The target is a bacterial HTH marR-type domain-containing protein.

Target sequence: MENPRELFQVLTRRFGLLNKNCCSMDSENISLVQSHILYEIDKGKSPSMQQVADALGMDIRTFSRQIQNLVKRGLVKKTPLPEDRRVYTLSLTAEGKSVAAAIDQEINRYLDEIFSHMSEFEKETVIRSIKLLNECMAKSSVCCKPLF

Starting nanobody, numbered sequentially along the chain: QVQLQESGGGLVQPGSSLRLSCAASGFPFSFYGMHWVRQAPGKGPEWVSIISGRGRKTNYATSVKGRFSISRDNPSKTLYLQMNSLRPEDSAVYYCARGRLFGGRRSPTLEGVDYRGQGTQVTVSS

A model of the two together, with the target as the first chain:
Amino acid sequence: MENPRELFQVLTRRFGLLNKNCCSMDSENISLVQSHILYEIDKGKSPSMQQVADALGMDIRTFSRQIQNLVKRGLVKKTPLPEDRRVYTLSLTAEGKSVAAAIDQEINRYLDEIFSHMSEFEKETVIRSIKLLNECMAKSSVCCKPLF
Amino acid sequence: QVQLQESGGGLVQPGSSLRLSCAASGFPFSFYGMHWVRQAPGKGPEWVSIISGRGRKTNYATSVKGRFSISRDNPSKTLYLQMNSLRPEDSAVYYCARGRLFGGRRSPTLEGVDYRGQGTQVTVSS
């Protein structure tokens, strides 16, 4: 009988290896965390720094360092809110949108390859199970850092 | 739309030098590692060199190390390959290729690239 703790350990290890750049010289890769940040900024309508950090379960100091890196790379723009200049909103630059689209294509291509080893029923079961798990985790009092 | 256009190939004598160029457009050039790949007639593709997105890191196939130099100019979105001390075995079509953002390999495989150009012919013969 499968041990759920072991299953989660294997899952997190495999997804960790999936997103690890196997070659530090192939490109100046966008990390998994950075890909999630770009996605959340693009999905939101000029979200605040706190809104994106909260959505990702990131502490604000770590999030701020990631944003500074993405701004320096020309992917993200910080804009002070006119009515409260202590609050910054975030948006993607044109290049940031292009990078976010490229990341989305790459992740979806990889997910499609994984799903190609499943029947349609198995794929639906996995997706529904992940959706249920995410919903339950969102209700939990456990501090949720992104697993991936 | 991703576009990669190589130029600078030609017919040269052994020991000569050539500089290949690759004009890139349609993607955020400075965030991608770039590669040179070559293919001789009747042979499979061979990885030649890689440069990181910011140009800080490079690597070469053993067969060209010390003779070839990869570089890039991010403002002009241009990749270069300086080829010195050319040998007949360097004769091939040379392709500029874009590295993957995720899951790429540095060398000696082609698994780390997702797009290549039309190529430019380099022929080294006496």

All structures and binding effects here are computed predictions, not measurements.

## Candidate 1

Q: Would F31D/L101R be considered an affinity-maturing change to the nanobody?

A: No, it is predicted to erode affinity, so the starting nanobody remains the working design. In CDR1, Phe31 rests against the target's Arg73, Leu75 and Glu95, while Leu101 in CDR3 grazes target Asn29, Ala102 and Ile103. The variant cannot be placed reliably. Charges may suit these partly nonpolar surroundings poorly.

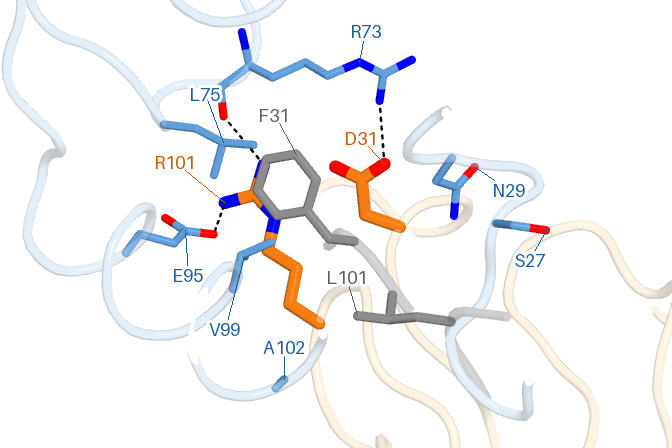
F31D/L101R near target Leu75, Glu95 and Ala102, with old side chains gray, new ones orange and target residues blue. Dashes in these pictures mark polar contacts in a single prediction; only those that persist from model to model count as bonds in the text.

## Candidate 2

Q: How should G53Y/R106K be ranked against the working design?

A: Below it in predicted binding. Originally, Gly53 in CDR2 skims target Glu28, and Arg106 in CDR3 leans on target Met25. No dependable binding arrangement emerges for the variant, so the cause stays open.

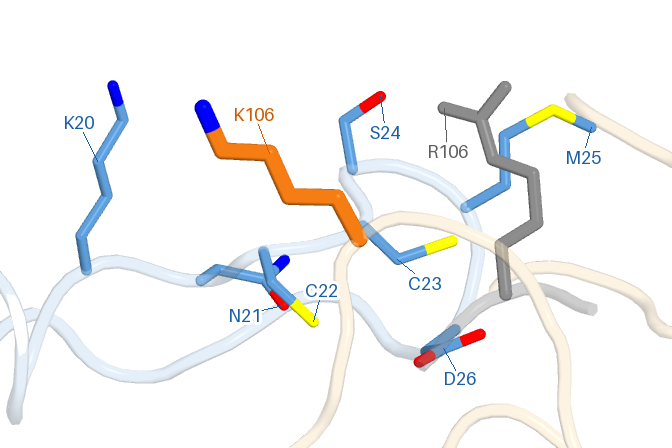
R106K near target Ser24, Met25 and Asp26, with the variant laid onto the earlier design's pose.

## Candidate 3

Q: How is binding affected by S30R/F31Y?

A: It isn't, really, in the prediction, and the pair is not kept. Where Ser30 only brushes target Glu95, Arg30 forms a salt bridge with it and hydrogen-bonds to the backbone of target Arg73. The binder shifts, and Tyr31 trades packing against Arg73 for the target's Ile30 and Val99. The two effects may offset each other.

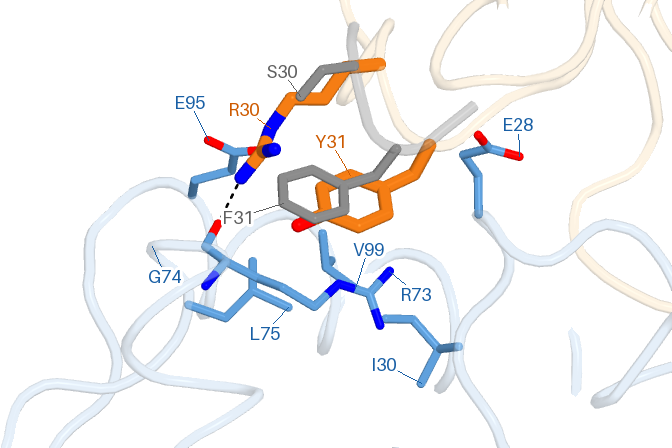
S30R/F31Y beside target Ile30, Arg73, Leu75, Glu95 and Val99.

## Candidate 4

Q: Would F31M/I50T/I51Y/R106S mature affinity?

A: No, predicted affinity falls. The set alters Phe31's packing and shrinks Ile50 and Arg106, both of which lie against target Met25. Ile51 has no lasting target contact. Lost packing is a plausible cause, but the variant has no trustworthy pose to confirm it.

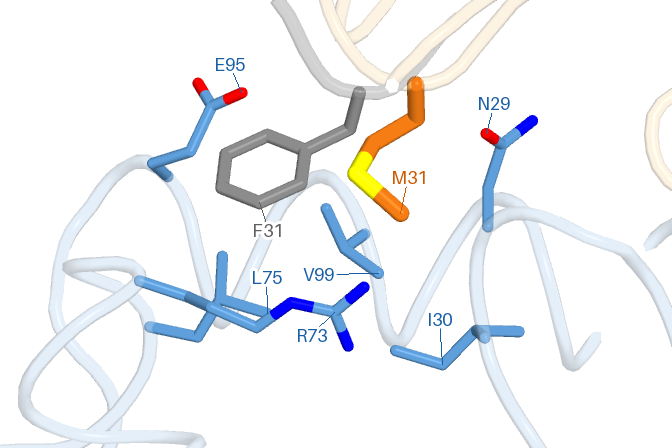
F31M beside target Arg73, Leu75 and Glu95.

## Candidate 5

Q: Where does S30R alone rank against the working design?

A: Above it in predicted binding, and it is carried forward. Arg30 again pairs with target Glu95 and bonds to the backbone of target Arg73, using reach and positive charge that serine lacks. Elsewhere, binder Leu101 settles against target Ile103, and binder Asp114 gains a salt bridge to target Arg109. By comparison, F31Y appears to cancel this benefit in candidate 3.

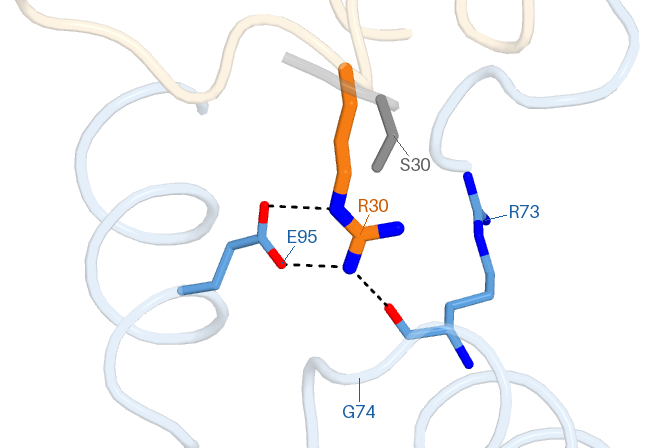
S30R beside target Arg73, Gly74 and Glu95.

## Candidate 6

Q: How is binding affected by G33N/R105F?

A: Positively, as modelled, and both replacements join the working design. Gly33 has no steady partner, whereas Asn33 hydrogen-bonds to Asn29 in a target loop. The binder shifts, and position 105 exchanges faint contact with target Ser24 and Met25 for faint contact with Glu28. The new bond may help, though neither replacement is tested alone and two backbone bonds disappear elsewhere.

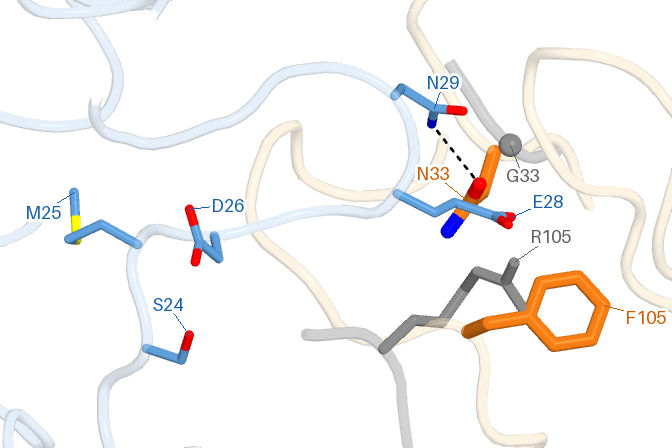
G33N/R105F near target Ser24, Met25, Glu28 and Asn29.

## Candidate 7

Q: Would R30S/Y32N count as affinity maturation?

A: No, it lowers predicted affinity. Returning to Ser30 gives up the salt bridge to target Glu95 and the bond to target Arg73. Binder position 32 makes only glancing contact either way, so losing arginine is the likelier cause.

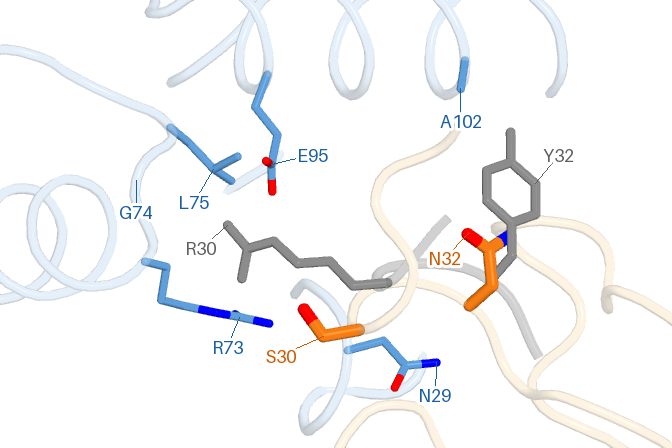
R30S/Y32N near target Asn29, Arg73, Glu95 and Ala102.

## Candidate 8

Q: How should G53P/R100Y be ranked against the working design?

A: Above it in computed binding, so both are adopted. Pro53 lies against target Glu28 and Asn29, replacing glycine's backbone bond to Asn29. Arg100 sits near the target's Arg109, whereas neutral Tyr100 rests on target Glu106. As the pose shifts, binder Arg54 and Leu101 regain backbone bonds to Glu28 and Glu106, respectively. A stiffer CDR2 and less charge repulsion could both contribute.

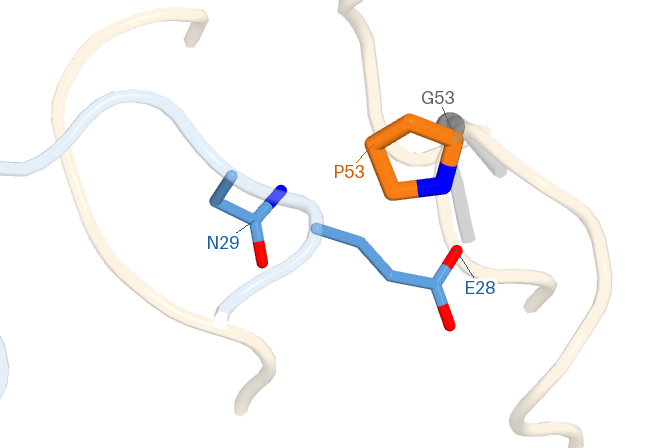
G53P beside target Glu28 and Asn29.

## Candidate 9

Q: What does Y100P/L101P do to binding?

A: It is predicted to weaken it. Pro100 loses tyrosine's contact with target Glu106. Pro101 touches that glutamate but lacks leucine's backbone bond to it and its packing against target Ala102 and Ile103. Binder Phe102 loses its backbone bond too. Proline has no amide hydrogen and restricts the chain, which probably suits this stretch badly.

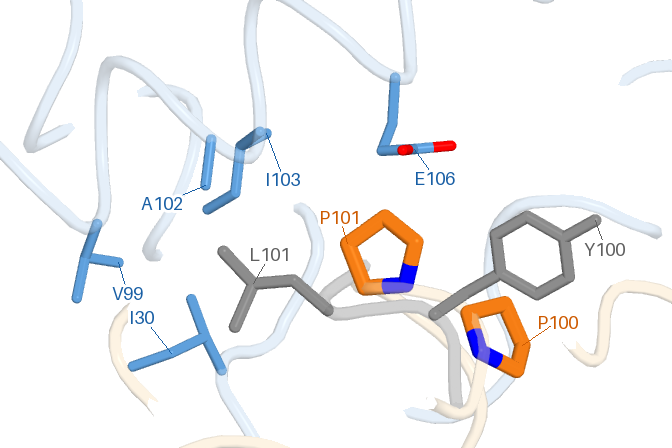
Y100P/L101P near target Ala102, Ile103 and Glu106.

## Candidate 10

Q: Would S52L/R56S be an affinity-maturing change?

A: No, predicted affinity stays flat and the working design stands. Leu52 swaps serine's hydrogen bond to target Glu28 for packing against that residue and target Asp26. Ser56 keeps arginine's backbone bond to Glu28 and replaces its packing with another hydrogen bond. The exchanges seem to balance.

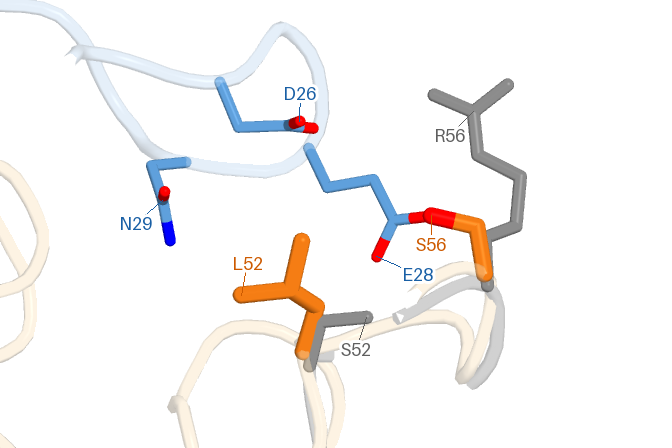
S52L/R56S beside target Asp26, Glu28 and Asn29.

## Candidate 11

Q: Where does N33D/R98Y rank against the working design?

A: Below it in predicted binding. Asp33 still hydrogen-bonds to target Asn29, and Tyr98 removes a positive charge near target Arg109, so the local contacts do not explain the drop. The cost may be indirect, since binder Phe102 loses its backbone bond to target Glu106 and binder Phe31 its packing against target Arg73.

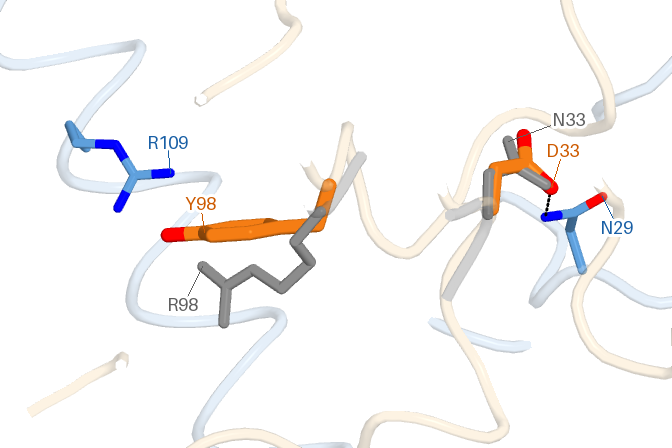
N33D/R98Y with target Asn29 and Arg109.

## Candidate 12

Q: How is binding affected by R54S?

A: Hardly at all, by prediction, so the working design is unchanged. Ser54 retains the backbone bond to target Glu28 and hydrogen-bonds to it where arginine packs. Losses elsewhere, including binder Asn33's bond to target Asn29, may offset any gain.

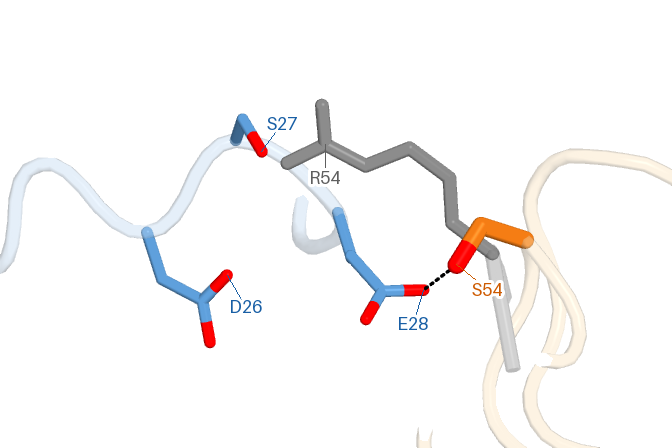
R54S beside target Asp26, Ser27 and Glu28.

## Candidate 13

Q: Would R30I/S52D/R56L/F102W mature affinity?

A: No, predicted affinity drops sharply, and no reliable pose is found. Ile30 cannot reproduce arginine's salt bridge to target Glu95. Asp52 adds negative charge and Leu56 removes positive charge at positions that contact target Glu28. Tryptophan may crowd the spot where Phe102 meets target Leu32 and Ser35. Any of these could contribute.

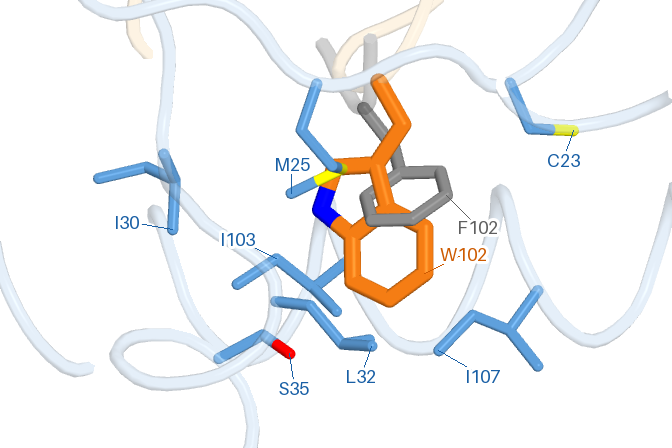
F102W near target Leu32, Ser35, Ile103 and Ile107.

## Candidate 14

Q: How should R30S/Y32F/Y100N/G104R be ranked against the working design?

A: Far below it in modelled binding. Ser30 again forfeits the bonds to target Arg73 and Glu95. Phe32 still skims target Ala102, Asn100 still meets target Glu106, and Arg104 only just reaches target Leu17. Losing Arg30 is the clearest damage, though it may not explain the whole fall.

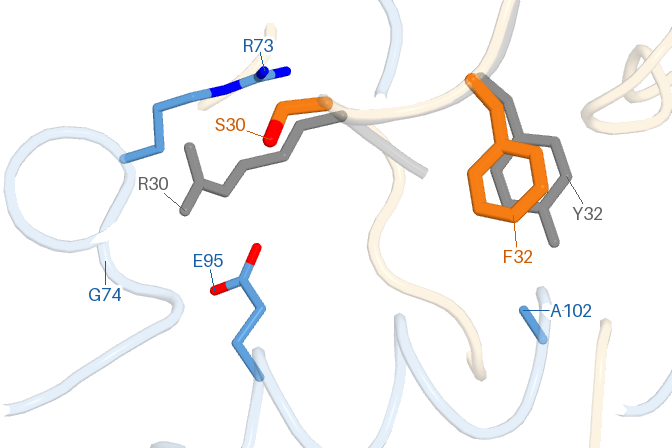
R30S/Y32F near target Arg73, Glu95 and Ala102.

## Candidate 15

Q: How does binding respond to F31S/G104Q?

A: It is predicted to stay about the same, and neither replacement is kept. Phe31 lies against the target's Ile30, Arg73, Leu75, Glu95 and Val99, while Ser31 merely grazes Val99. Binder position 104 has no steady contact either way. Binder Pro28 gains packing against target Ala102, but the contacts do not fully explain why the ring is dispensable here.

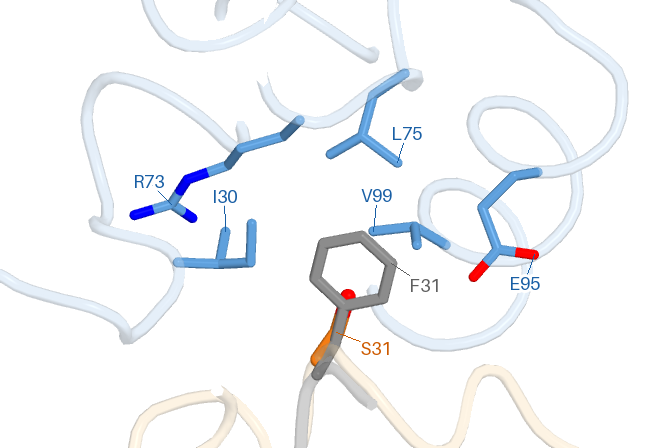
F31S beside target Ile30, Arg73, Leu75, Glu95 and Val99.

## Candidate 16

Q: Would R54K be considered affinity-maturing?

A: No, computed affinity is level, and Arg54 stays. Lysine preserves the charge, the packing against target Glu28 and the backbone bond to it. Together with R54S, this suggests that the backbone matters more here than the side chain.

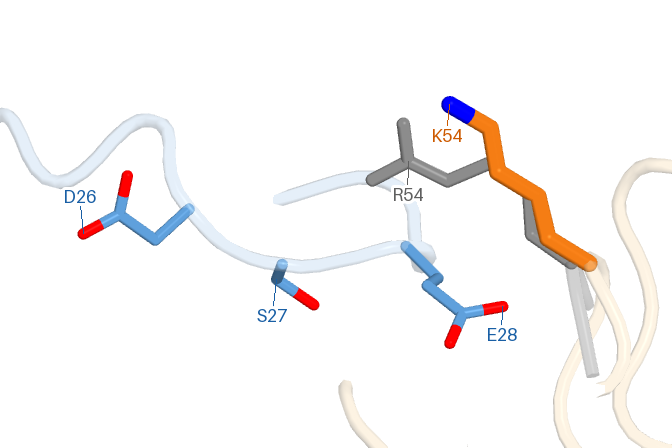
R54K beside target Asp26, Ser27 and Glu28.

## Candidate 17

Q: Where does F31G/L101I rank against the working design?

A: Far below it in predicted binding, with no convincing placement on the target. Since serine is tolerated at binder position 31, losing the ring seems an incomplete explanation. Glycine may loosen CDR1, or isoleucine's branching near the backbone may disturb the fit that Leu101 has with target Ala102, Ile103 and Glu106.

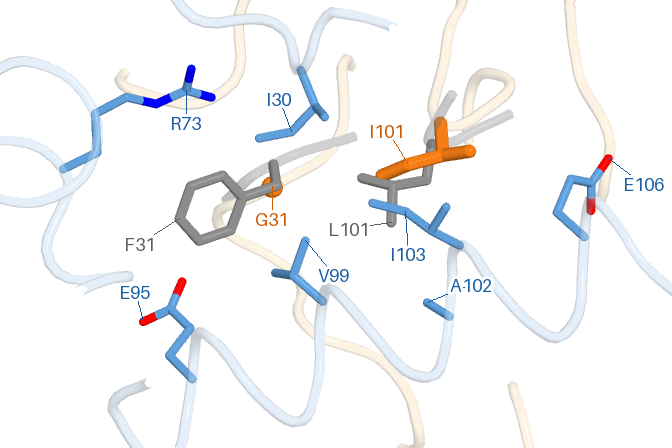
F31G/L101I near target Glu95, Val99, Ala102, Ile103 and Glu106.

## Candidate 18

Q: How is binding affected by R54S/F102L/G103A/R106V?

A: Positively, according to the prediction, and all four are kept. Leu102 retains contact with target Leu32 and the backbone bond to Glu106, while exchanging target Ser35 for Ile107. Two previously unengaged binder positions now take part: Ala103 touches target Asp26 and bonds backbone to backbone with Ile30, and Val106 nestles against target Met25, Asp26 and Asn29. Ser54 hydrogen-bonds to target Glu28 but makes little difference alone, so the gain probably depends on the CDR3 replacements.

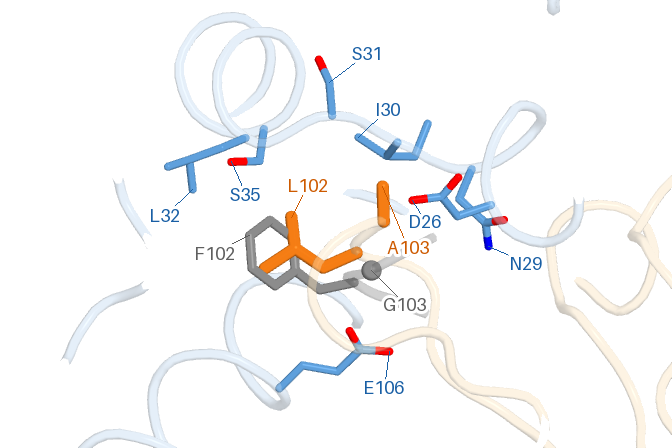
F102L/G103A near target Asp26, Ile30, Leu32 and Glu106.

## The resulting design

Candidate 18 is the best overall, with predicted binding far better than the start and a moderately confident modelled interface. It carries S30R/G33N/G53P/R54S/R100Y/F102L/G103A/R105F/R106V.

Final sequence: QVQLQESGGGLVQPGSSLRLSCAASGFPFRFYNMHWVRQAPGKGPEWVSIISPSGRKTNYATSVKGRFSISRDNPSKTLYLQMNSLRPEDSAVYYCARGYLLAGFVSPTLEGVDYRGQGTQVTVSS

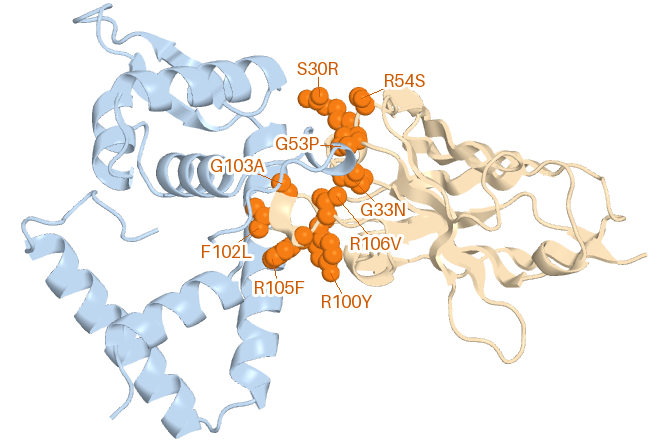
The final complex, with the target pale blue, the binder pale orange and side chains that differ from the start as orange spheres.

## What the target favors

In CDR1, the predictions favor arginine at position 30, reaching target Glu95 and the Arg73 backbone. This is the only gain traced to a single replacement. The favored designs also carry a neutral amide, Asn33, facing target Asn29. In CDR2, Ser52, Pro53 and the backbone of position 54 engage target Glu28, while Ile50 and Lys57 cover target Met25.

In CDR3, the predictions favor uncharged side chains and an available backbone. Tyr100 and Phe105 lie against target Glu106, while Leu101 and Leu102 bond to it through their backbones and meet the target's nonpolar Ile103 and Ile107, respectively. Compact Ala103 and Val106 fit around target Asp26.

The changes to avoid, all seen only in combinations, include removing Arg30, putting prolines at binder positions 100 and 101, and replacing Leu101, even with isoleucine.